Engineer: The problem here is a mixed surface. The target, a bacterial polymerase nucleotidyl transferase domain-containing protein, presents helices where greasy side chains sit among lysines, glutamates and glutamines. A nanobody has to cover the greasy part while giving the charged and polar groups suitable partners.
The target sequence: MSVSQIKTKIKKQELFLKSEFRVKKIGVFGSYSRNEQKKRSDIDILVEFSEEPGLFKFLALEEFLSQILNAKVDLVMKSALKPHIGKMILKEVNYI
The starting nanobody: EVQLVESGGGLVQAGGSLRLSCVASGIILSDYFMAWYRQPPGNERDWVATILRDRAVYADSVKGRFTVSRDNAKNTLYLQMNSLEPEDTATYYCWDLQHRIWGQGTLVTVSS

This is the structural model for those sequences.
């Protein structure tokens, strides 16, 4: 699956992501963003919330994204990024 | 013991309808995140639909034909399948995120 296909699938759910999960910004990073993904690569997703969720709702969002993308999603909050690694991720993230 | 049991599968002609049920025993089904999956013969398990509280989201292949619902009083999740196509032939499973458990599956065969 390409990064373009990932973006399209997530974009179809944009209103639902905002209303149910309070997603403000969402993007792809890691191997898919660099077009270096292998056949069963996890999909790295960066998310910012307008209101940060509790743990269960965060896990529910991660699972939901895995369902619509038919792949394992590693969901990361921008607010949880460590400074050094965070700068690297933010340089490569492909926002939807 | 803790179980999810799917039922309602069977043989149906293309264009027909079936309603699947998923009944829990030993637990109360999640009131938030439940899903249906299916596994076509010889293939991997595919996502079908998810219900999050009172809202449902569907895979593109079933949108407009399938409806997921639940009855918390009966501890049951439903999948109403209309306008069935041969490509819908699969074993259908329900899944509960909170308890991380799968049902045993129910076979749906759609003949052309």
């Amino acid at each position: 699956m390409s990064v373009s296909q990932i973006k399209t699938k997530i974009k179809k759910q944009e209103l639902f992501l905002k209303s149910e999960f309070r997603v403000k910004k969402i993007g792809v990073f890691g191997s898919y963003s660099r077009n270096e993904q292998k056949k069963r690569s996890d999909i790295d997703i960066l998310v910012e919330f307008s209101e940060e969720p509790g743990l269960f709702k965060f896990l529910a969002l991660e699972e939901f994204l895995s369902q619509i993308l038919n792949a394992k999603v590693d969901l990361v909050m921008k607010s949880a990024l460590k400074p050094h690694i965070g700068k690297m991720i933010l340089k490569e993230v492909n926002y939807i | 013991e803790v179980q999810l049991v799917e039922s309602g599968g069977g043989l149906v002609q293309a264009g027909g309808s079936l309603r699947l049920s998923c009944v829990a025993s030993g637990i109360i089904l999640s009131d938030y995140f439940m899903a249906w999956y299916r596994q076509p013969p010889g293939n991997e398990r595919d996502w079908v639909a998810t219900i999050l509280r009172d809202r449902a989201v569907y895979a593109d292949s079933v949108k407009g034909r399938f409806t997921v619902s639940r009855d918390n009083a009966k501890n049951t999740l439903y999948l109403q399948m209309n306008s069935l196509e041969p490509e819908d032939t699969a074993t259908y499973y329900c899944w509960d995120l909170q308890h991380r458990i799968w049902g045993q599956g129910t076979l749906v065969t759609v003949s052309s």
What holds the two together at the outset?

Analyst: First, a caution: none of these proteins was made or assayed, so both the structures and the binding effects are computed. Numbering simply runs along each chain. In the model, the binder's Phe33 lies against the target's Ala60, Glu63, Phe64 and Gln67, while its Leu52 meets Phe16 and Phe21. Its Leu97 covers Phe56, Ala60 and Glu63. Around them, binder Thr50 and Tyr37 hydrogen-bond to target Gln67, Tyr32 and Arg53 reach Glu20, Glu44 pairs with Arg40, and Asp60 pairs with Lys12.

Engineer: Take the first design: glutamine in place of Phe33, asparagine in place of Thr50, glutamine in place of Arg55 and lysine in place of Trp95. How does it fare?

Analyst: It is strongly disfavored by the calculation, and the start remains the current lead. The model no longer places the binder with confidence, so the new contacts can't be read. Phe33 had been on Ala60 and Phe64, and a polar glutamine probably suits them less, but four changes came together and none can be blamed alone.

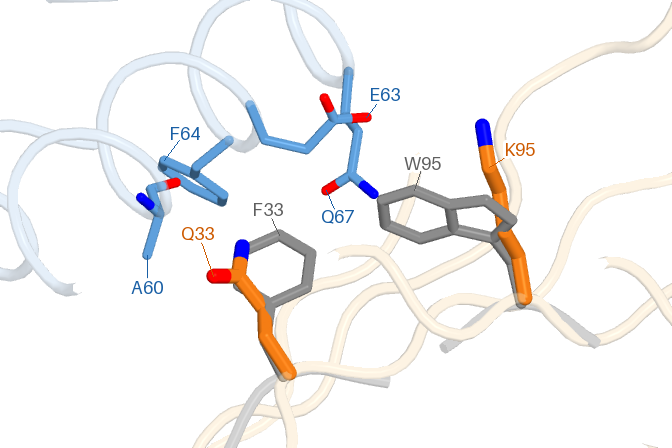
Glutamine in place of Phe33 and lysine in place of Trp95, laid onto the earlier pose, near target Ala60, Glu63, Phe64 and Gln67; old side chains are gray, new ones orange and target residues blue. Each close-up shows one of several predicted models, with close polar atoms joined by dashes; some don't hold up in repeat predictions, and the text doesn't count them.

Engineer: Next, a single change in the third loop: phenylalanine in place of Leu97.

Analyst: Predicted affinity is higher, and Phe97 is carried forward. Leu97 touched the target's Phe56, Ala60 and Glu63; Phe97 keeps all three and adds Leu59. The larger aromatic side chain likely covers more of this greasy patch.

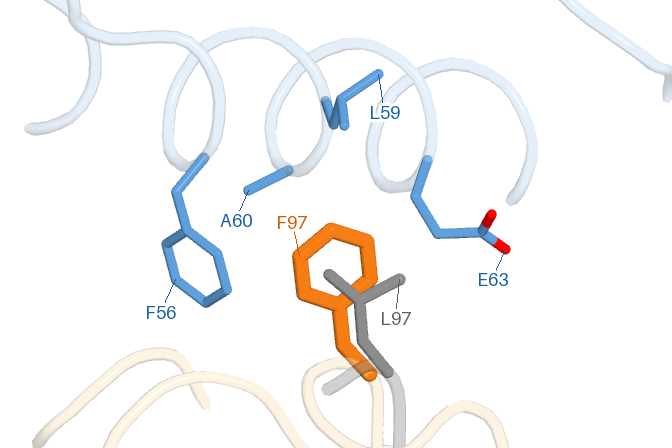
Phenylalanine in place of Leu97, with target Phe56, Leu59, Ala60 and Glu63.

Engineer: On that lead, what about aspartate in place of Tyr32, tryptophan in place of Phe33, serine in place of Arg53 and histidine in place of Phe97?

Analyst: It underperforms in silico by a wide margin, so the lead stands. No trustworthy placement emerges. Arg53 had a salt bridge with the target's Glu20, which serine cannot form, and Asp32 would bring a negative charge near that same glutamate. Those are plausible costs, not separated ones.

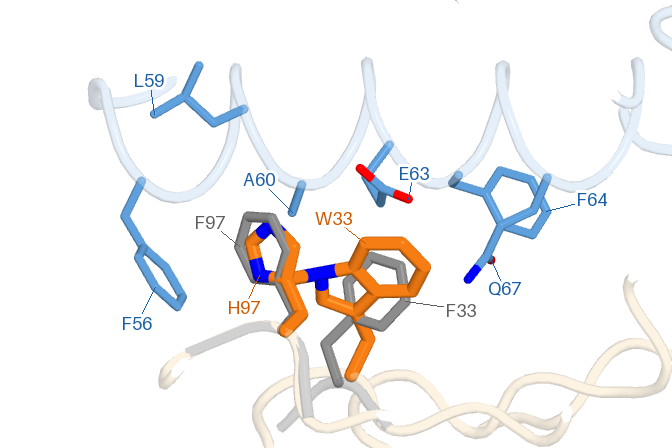
Histidine in place of Phe97 and tryptophan in place of Phe33, laid onto the earlier pose, with target Phe56, Leu59, Ala60, Glu63, Phe64 and Gln67.

Engineer: And proline in place of Phe33 together with tyrosine in place of Phe97?

Analyst: Predicted affinity is much lower, and the lead is unchanged. The modelled position is again unreliable. Proline is smaller than phenylalanine and not aromatic, so it probably fills less of the space over Ala60 and Phe64. Whether Tyr97 also hurts can't be told from this pair.

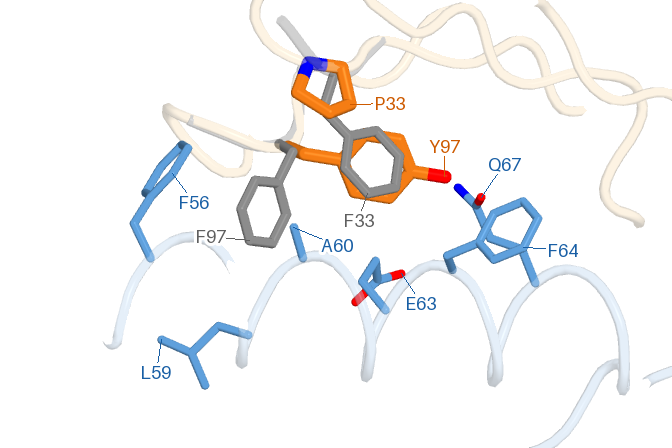
Tyrosine in place of Phe97 and proline in place of Phe33, laid onto the earlier pose, with target Phe56, Leu59, Ala60, Glu63, Phe64 and Gln67.

Engineer: Now one change in the second loop: lysine in place of Thr50.

Analyst: This alone is expected to reduce affinity severely, so Thr50 stays. In the lead, Thr50 hydrogen-bonds to the target's Gln67; with lysine, the model loses its confident placement. A long, charged side chain is probably too much for a position that held a small polar one.

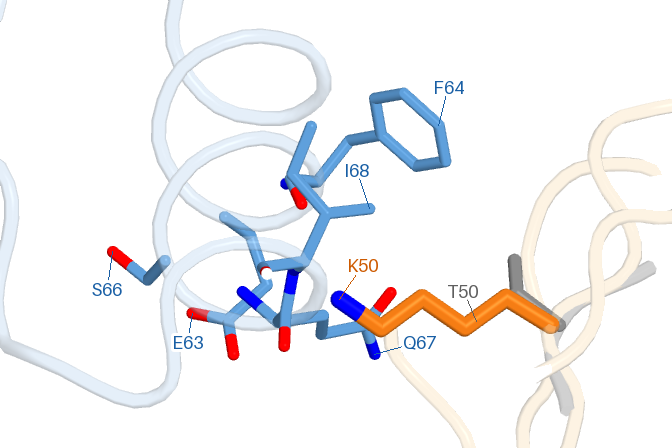
Lysine in place of Thr50, laid onto the earlier pose, with target Glu63, Phe64, Ser66, Gln67 and Ile68.

Engineer: Suppose the design has tryptophan in place of Phe33, glycine in place of Thr50, glutamine in place of Arg55 and tyrosine in place of Arg100.

Analyst: The modelled interaction gets far weaker, and nothing is kept. Glycine has no side chain to hydrogen-bond to the target's Gln67, which may be part of the loss. Arg100 made only marginal contact with Leu59, so its role is unclear, and the four effects can't be divided.

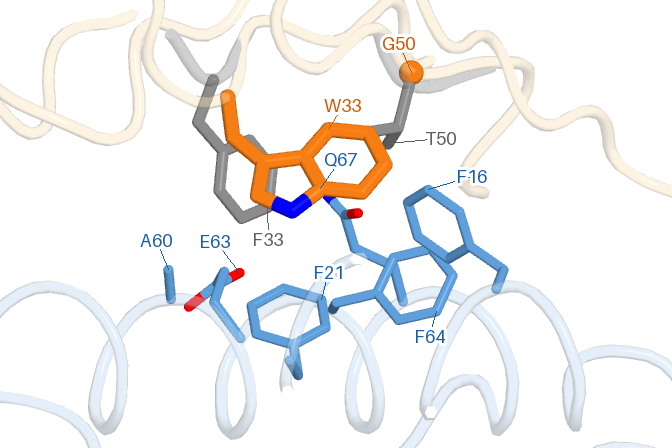
Tryptophan in place of Phe33 and glycine in place of Thr50, laid onto the earlier pose, with target Phe16, Phe21, Ala60, Glu63, Phe64 and Gln67.

Engineer: What of histidine in place of Arg55 with leucine in place of Phe97?

Analyst: The calculation sees practically no difference, and the lead is retained. His55 still lies on the target's Phe16 but hydrogen-bonds to Gln13 instead of Ser19. Leu97 gives up Phe56 and Leu59. Elsewhere, Tyr37 gains a hydrogen bond to Glu63, and Asp60 trades Lys12 for Lys9. These gains and losses may roughly cancel.

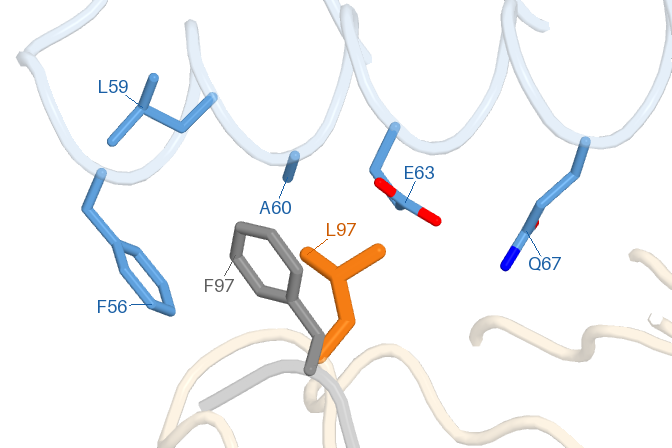
Leucine in place of Phe97, with target Phe56, Leu59, Ala60, Glu63 and Gln67.

Engineer: Then lysine in place of Tyr32, phenylalanine in place of Leu52, asparagine in place of Arg53 and histidine in place of Phe97?

Analyst: Predicted affinity is lower, and the lead stays. Phe52 reaches more of the target, adding Glu20 and Lys57 to Phe16 and Phe21. But Lys32 loses the contacts Tyr32 made with Phe56 and Ala60, and Asn53 keeps only a hydrogen bond where Arg53 had a salt bridge with Glu20. His97 hydrogen-bonds to the backbone of Ala60 but leaves Glu63. The losses seem to outweigh the gains.

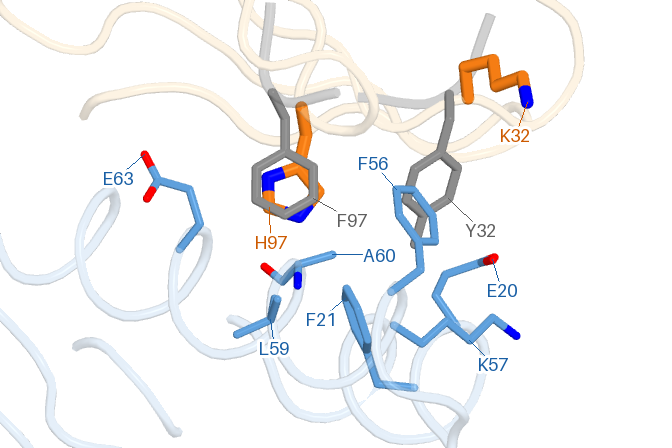
Histidine in place of Phe97 and lysine in place of Tyr32, with target Glu20, Phe21, Phe56, Lys57, Leu59, Ala60 and Glu63.

Engineer: Back to a single change: leucine in place of Phe33.

Analyst: It scores level with the lead, which therefore remains. Leu33 touches only the target's Glu63, and Trp95 lets go of that residue. Against this, Leu52 picks up Glu20, while Arg55 and Asp60 exchange their partners for Gln13 and Lys9. A greasy side chain of moderate size appears tolerable here.

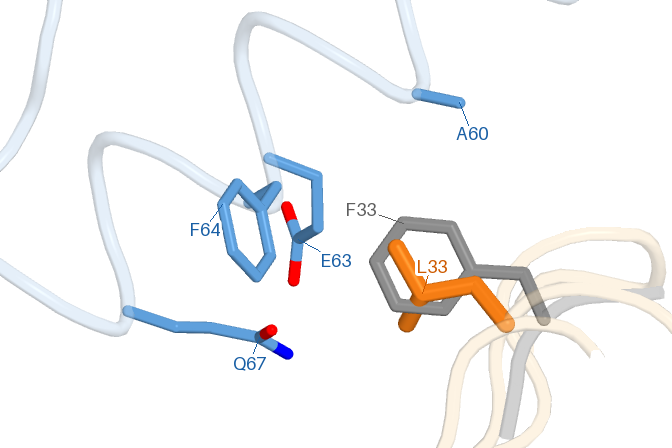
Leucine in place of Phe33, with target Ala60, Glu63, Phe64 and Gln67.

Engineer: Consider phenylalanine in place of Leu29, methionine in place of Phe33, phenylalanine in place of Leu52 and arginine in place of Asp54.

Analyst: This design outperforms the lead in silico, and all four changes are carried forward. Met33 still covers Ala60, Glu63 and Phe64 on the target, and Phe52 adds Phe64 to Phe16 and Phe21. That extra aromatic contact may help, even though Arg53 loses its salt bridge with Glu20. Positions 29 and 54 have no steady target contact, and the gain can't be assigned to any one change.

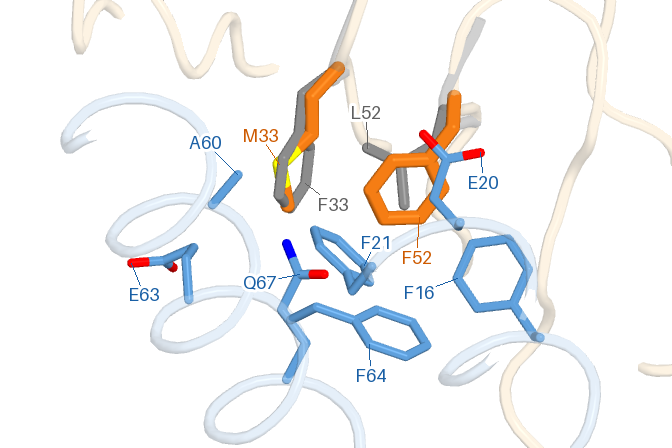
Methionine in place of Phe33 and phenylalanine in place of Leu52, with target Phe16, Glu20, Phe21, Ala60, Glu63, Phe64 and Gln67.

Engineer: From there, asparagine in place of Arg55 and leucine in place of Phe97?

Analyst: It is heavily disfavored by the calculation, so both residues stay. Leu97 was tolerated earlier beside His55, in a different background. Asn55 is shorter than arginine or histidine and may not cover the target's Phe16 as well, though with no dependable placement that remains a guess.

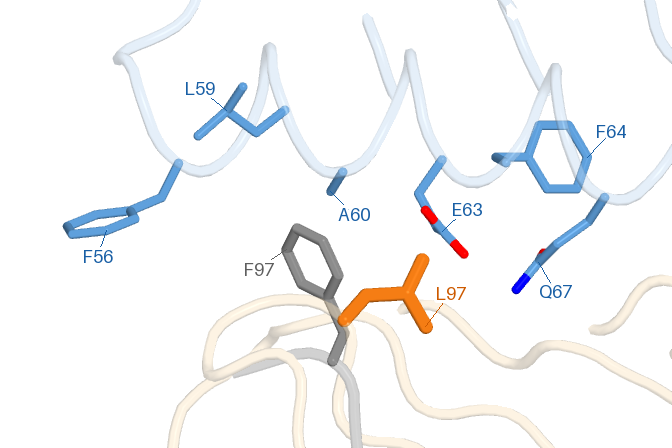
Leucine in place of Phe97, with target Phe56, Leu59, Ala60, Glu63, Phe64 and Gln67.

Engineer: How about proline in place of Ala35 and glutamate in place of Arg100?

Analyst: The modelled interaction gets much weaker, and the lead is kept. Pro35 gains contact with the target's Gln67, but Tyr37 loses its hydrogen bond to that residue. Glu100 drops the slight contact Arg100 had with Leu59. The lost hydrogen bond is a likely contributor, but the pair isn't separated.

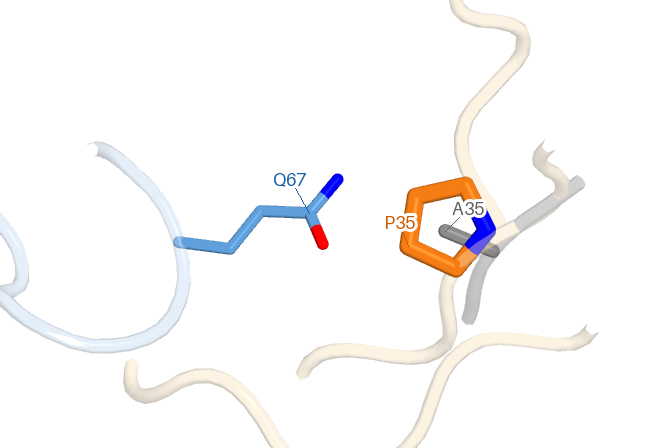
Proline in place of Ala35, with target Gln67.

Engineer: Glutamate in place of Tyr32, asparagine in place of Phe52, serine in place of Arg55 and lysine in place of Arg100?

Analyst: Predicted affinity falls drastically, and none of these is adopted. Tyr32 had hydrogen-bonded to the target's Glu20, where Glu32 would set like charges close together. Asn52 is polar where Phe52 met three phenylalanines. Both probably hurt, but the model gives no firm placement to check.

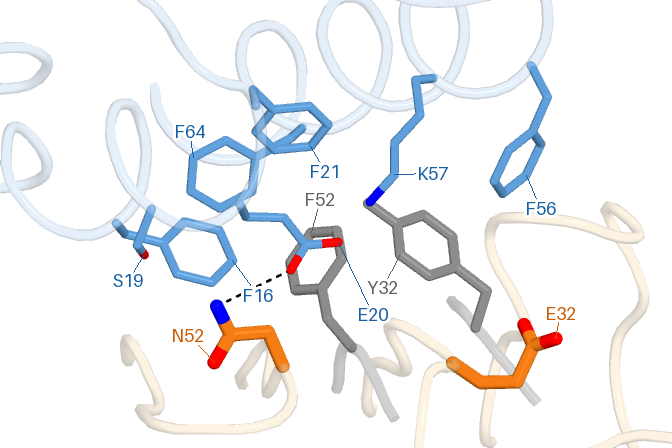
Asparagine in place of Phe52 and glutamate in place of Tyr32, with target Phe16, Ser19, Glu20, Phe21, Phe56, Lys57 and Phe64.

Engineer: Arginine in place of His99, alone?

Analyst: It is neutral in the calculation, and the lead keeps His99. Neither side chain has a steady contact with the target, which fits the flat result.

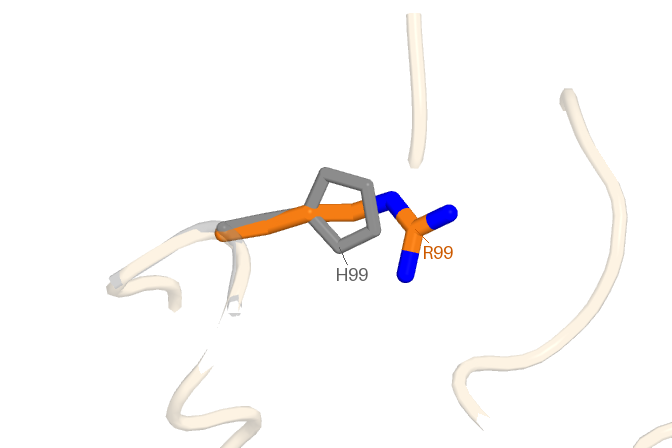
Arginine in place of His99, with no target residue close enough to be drawn.

Engineer: And arginine in place of Ser30, also alone?

Analyst: It is expected to reduce affinity, so Ser30 stays. Arg30 itself makes no steady contact. Around it, Arg53 regains its salt bridge with the target's Glu20, but Tyr32 loses its hydrogen bond to Glu20 and Phe52 loses Phe64. The regained charge pair apparently doesn't make up for those losses.

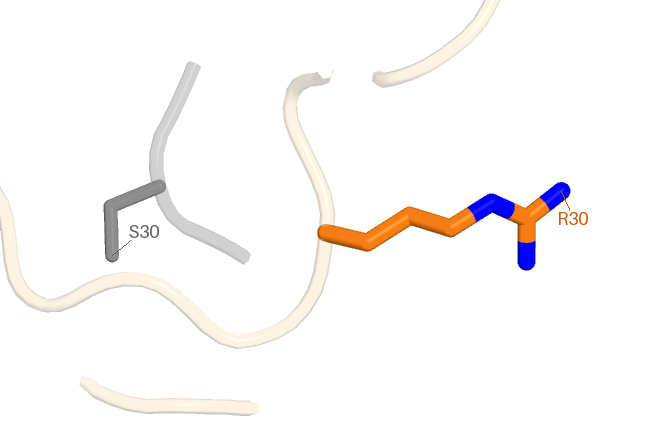
Arginine in place of Ser30, with the old binder laid onto the new pose and no target residue close enough to be drawn.

Engineer: Valine in place of Met33 with isoleucine in place of Val57?

Analyst: It trails the lead by a large margin, and both originals remain. Val57 lies on the target's Phe16 and Phe64, and Met33 on Ala60, Glu63 and Phe64. All the side chains involved are greasy, so polarity isn't the issue; size or shape may be, but the placement is too uncertain to say.

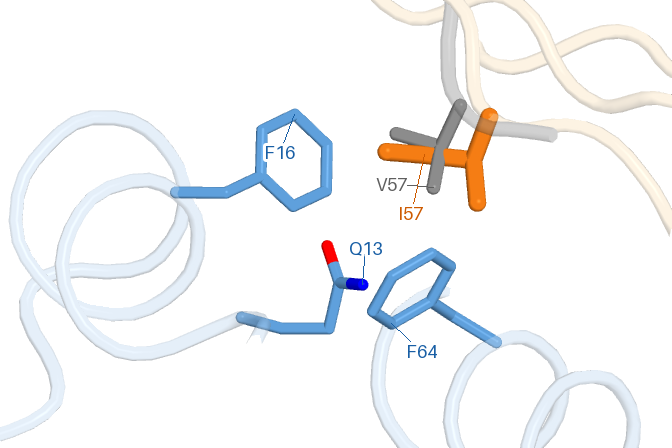
Isoleucine in place of Val57, with target Gln13, Phe16 and Phe64.

Engineer: Proline in place of Arg53, joined by arginine in place of His99?

Analyst: The design is favored by the calculation, and both changes enter the lead. Neither position has a steady target contact before or after, so the contacts don't explain the gain. Arg99 alone was neutral, which points to Pro53 or to the combination.

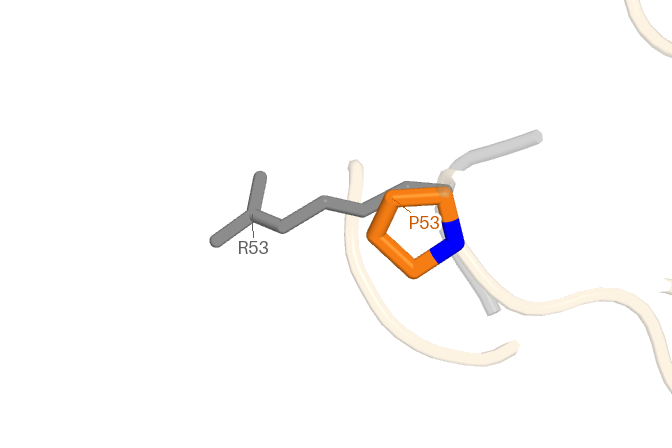
Proline in place of Arg53, with no target residue close enough to be drawn.

Engineer: On this lead, proline in place of Ala35 and valine in place of Phe97?

Analyst: It is predicted to bind far more weakly, and the lead holds. Val97 touches only the target's Glu63, giving up Phe56, Leu59 and Ala60, as might be expected of a smaller side chain. With Pro35, Tyr37 again loses its hydrogen bond to Gln67. New contacts to Phe21, Lys12 and Asn70 evidently don't compensate.

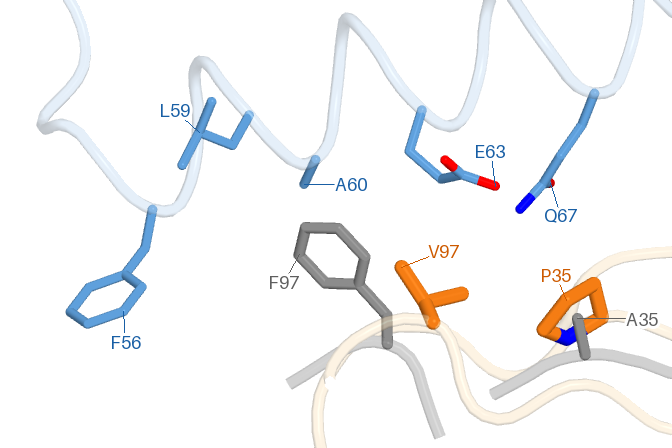
Valine in place of Phe97 and proline in place of Ala35, with target Phe56, Leu59, Ala60, Glu63 and Gln67.

Engineer: Which design comes out best overall?

Analyst: The one with Pro53 and Arg99, which also carries Phe29, Met33, Phe52, Arg54 and Phe97. Its predicted affinity is far higher than the start's, and its interface is modelled with confidence.
The best design: EVQLVESGGGLVQAGGSLRLSCVASGIIFSDYMMAWYRQPPGNERDWVATIFPRRAVYADSVKGRFTVSRDNAKNTLYLQMNSLEPEDTATYYCWDFQRRIWGQGTLVTVSS

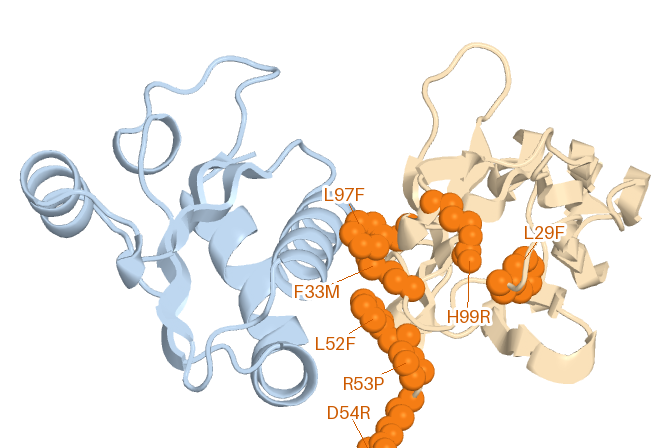
The whole final complex, with the target pale blue, the binder pale orange and the side chains that differ from the start as orange spheres.

Engineer: So what does this target want from a binder?

Analyst: The predictions favor a greasy center with a polar rim. At position 97, phenylalanine is the clearest lesson, because it won alone over leucine; histidine, tyrosine and valine appeared only in losing combinations. Position 33 accepts phenylalanine, leucine or methionine, while glutamine, proline, tryptophan and valine all came in losing groups. Phenylalanine at 52 suits the target's Phe16, Phe21 and Phe64, though it appeared in both a losing and a winning group.

On the rim, keep Thr50 for Gln67: lysine failed there alone, and asparagine and glycine failed in company. Tyr32 looks worth keeping near Glu20 and Phe56, since its acidic and lysine replacements all sat in losing designs. Arg55 covers Phe16, with histidine a possible substitute. Glu44 facing Arg40 and Asp60 facing Lys9 and Lys12 match opposite charges, though neither was varied. Avoid proline at 35, with the caveat that it was never tried alone, and arginine at 30, which lost by itself. Proline at 53 is promising, but the contacts don't say why.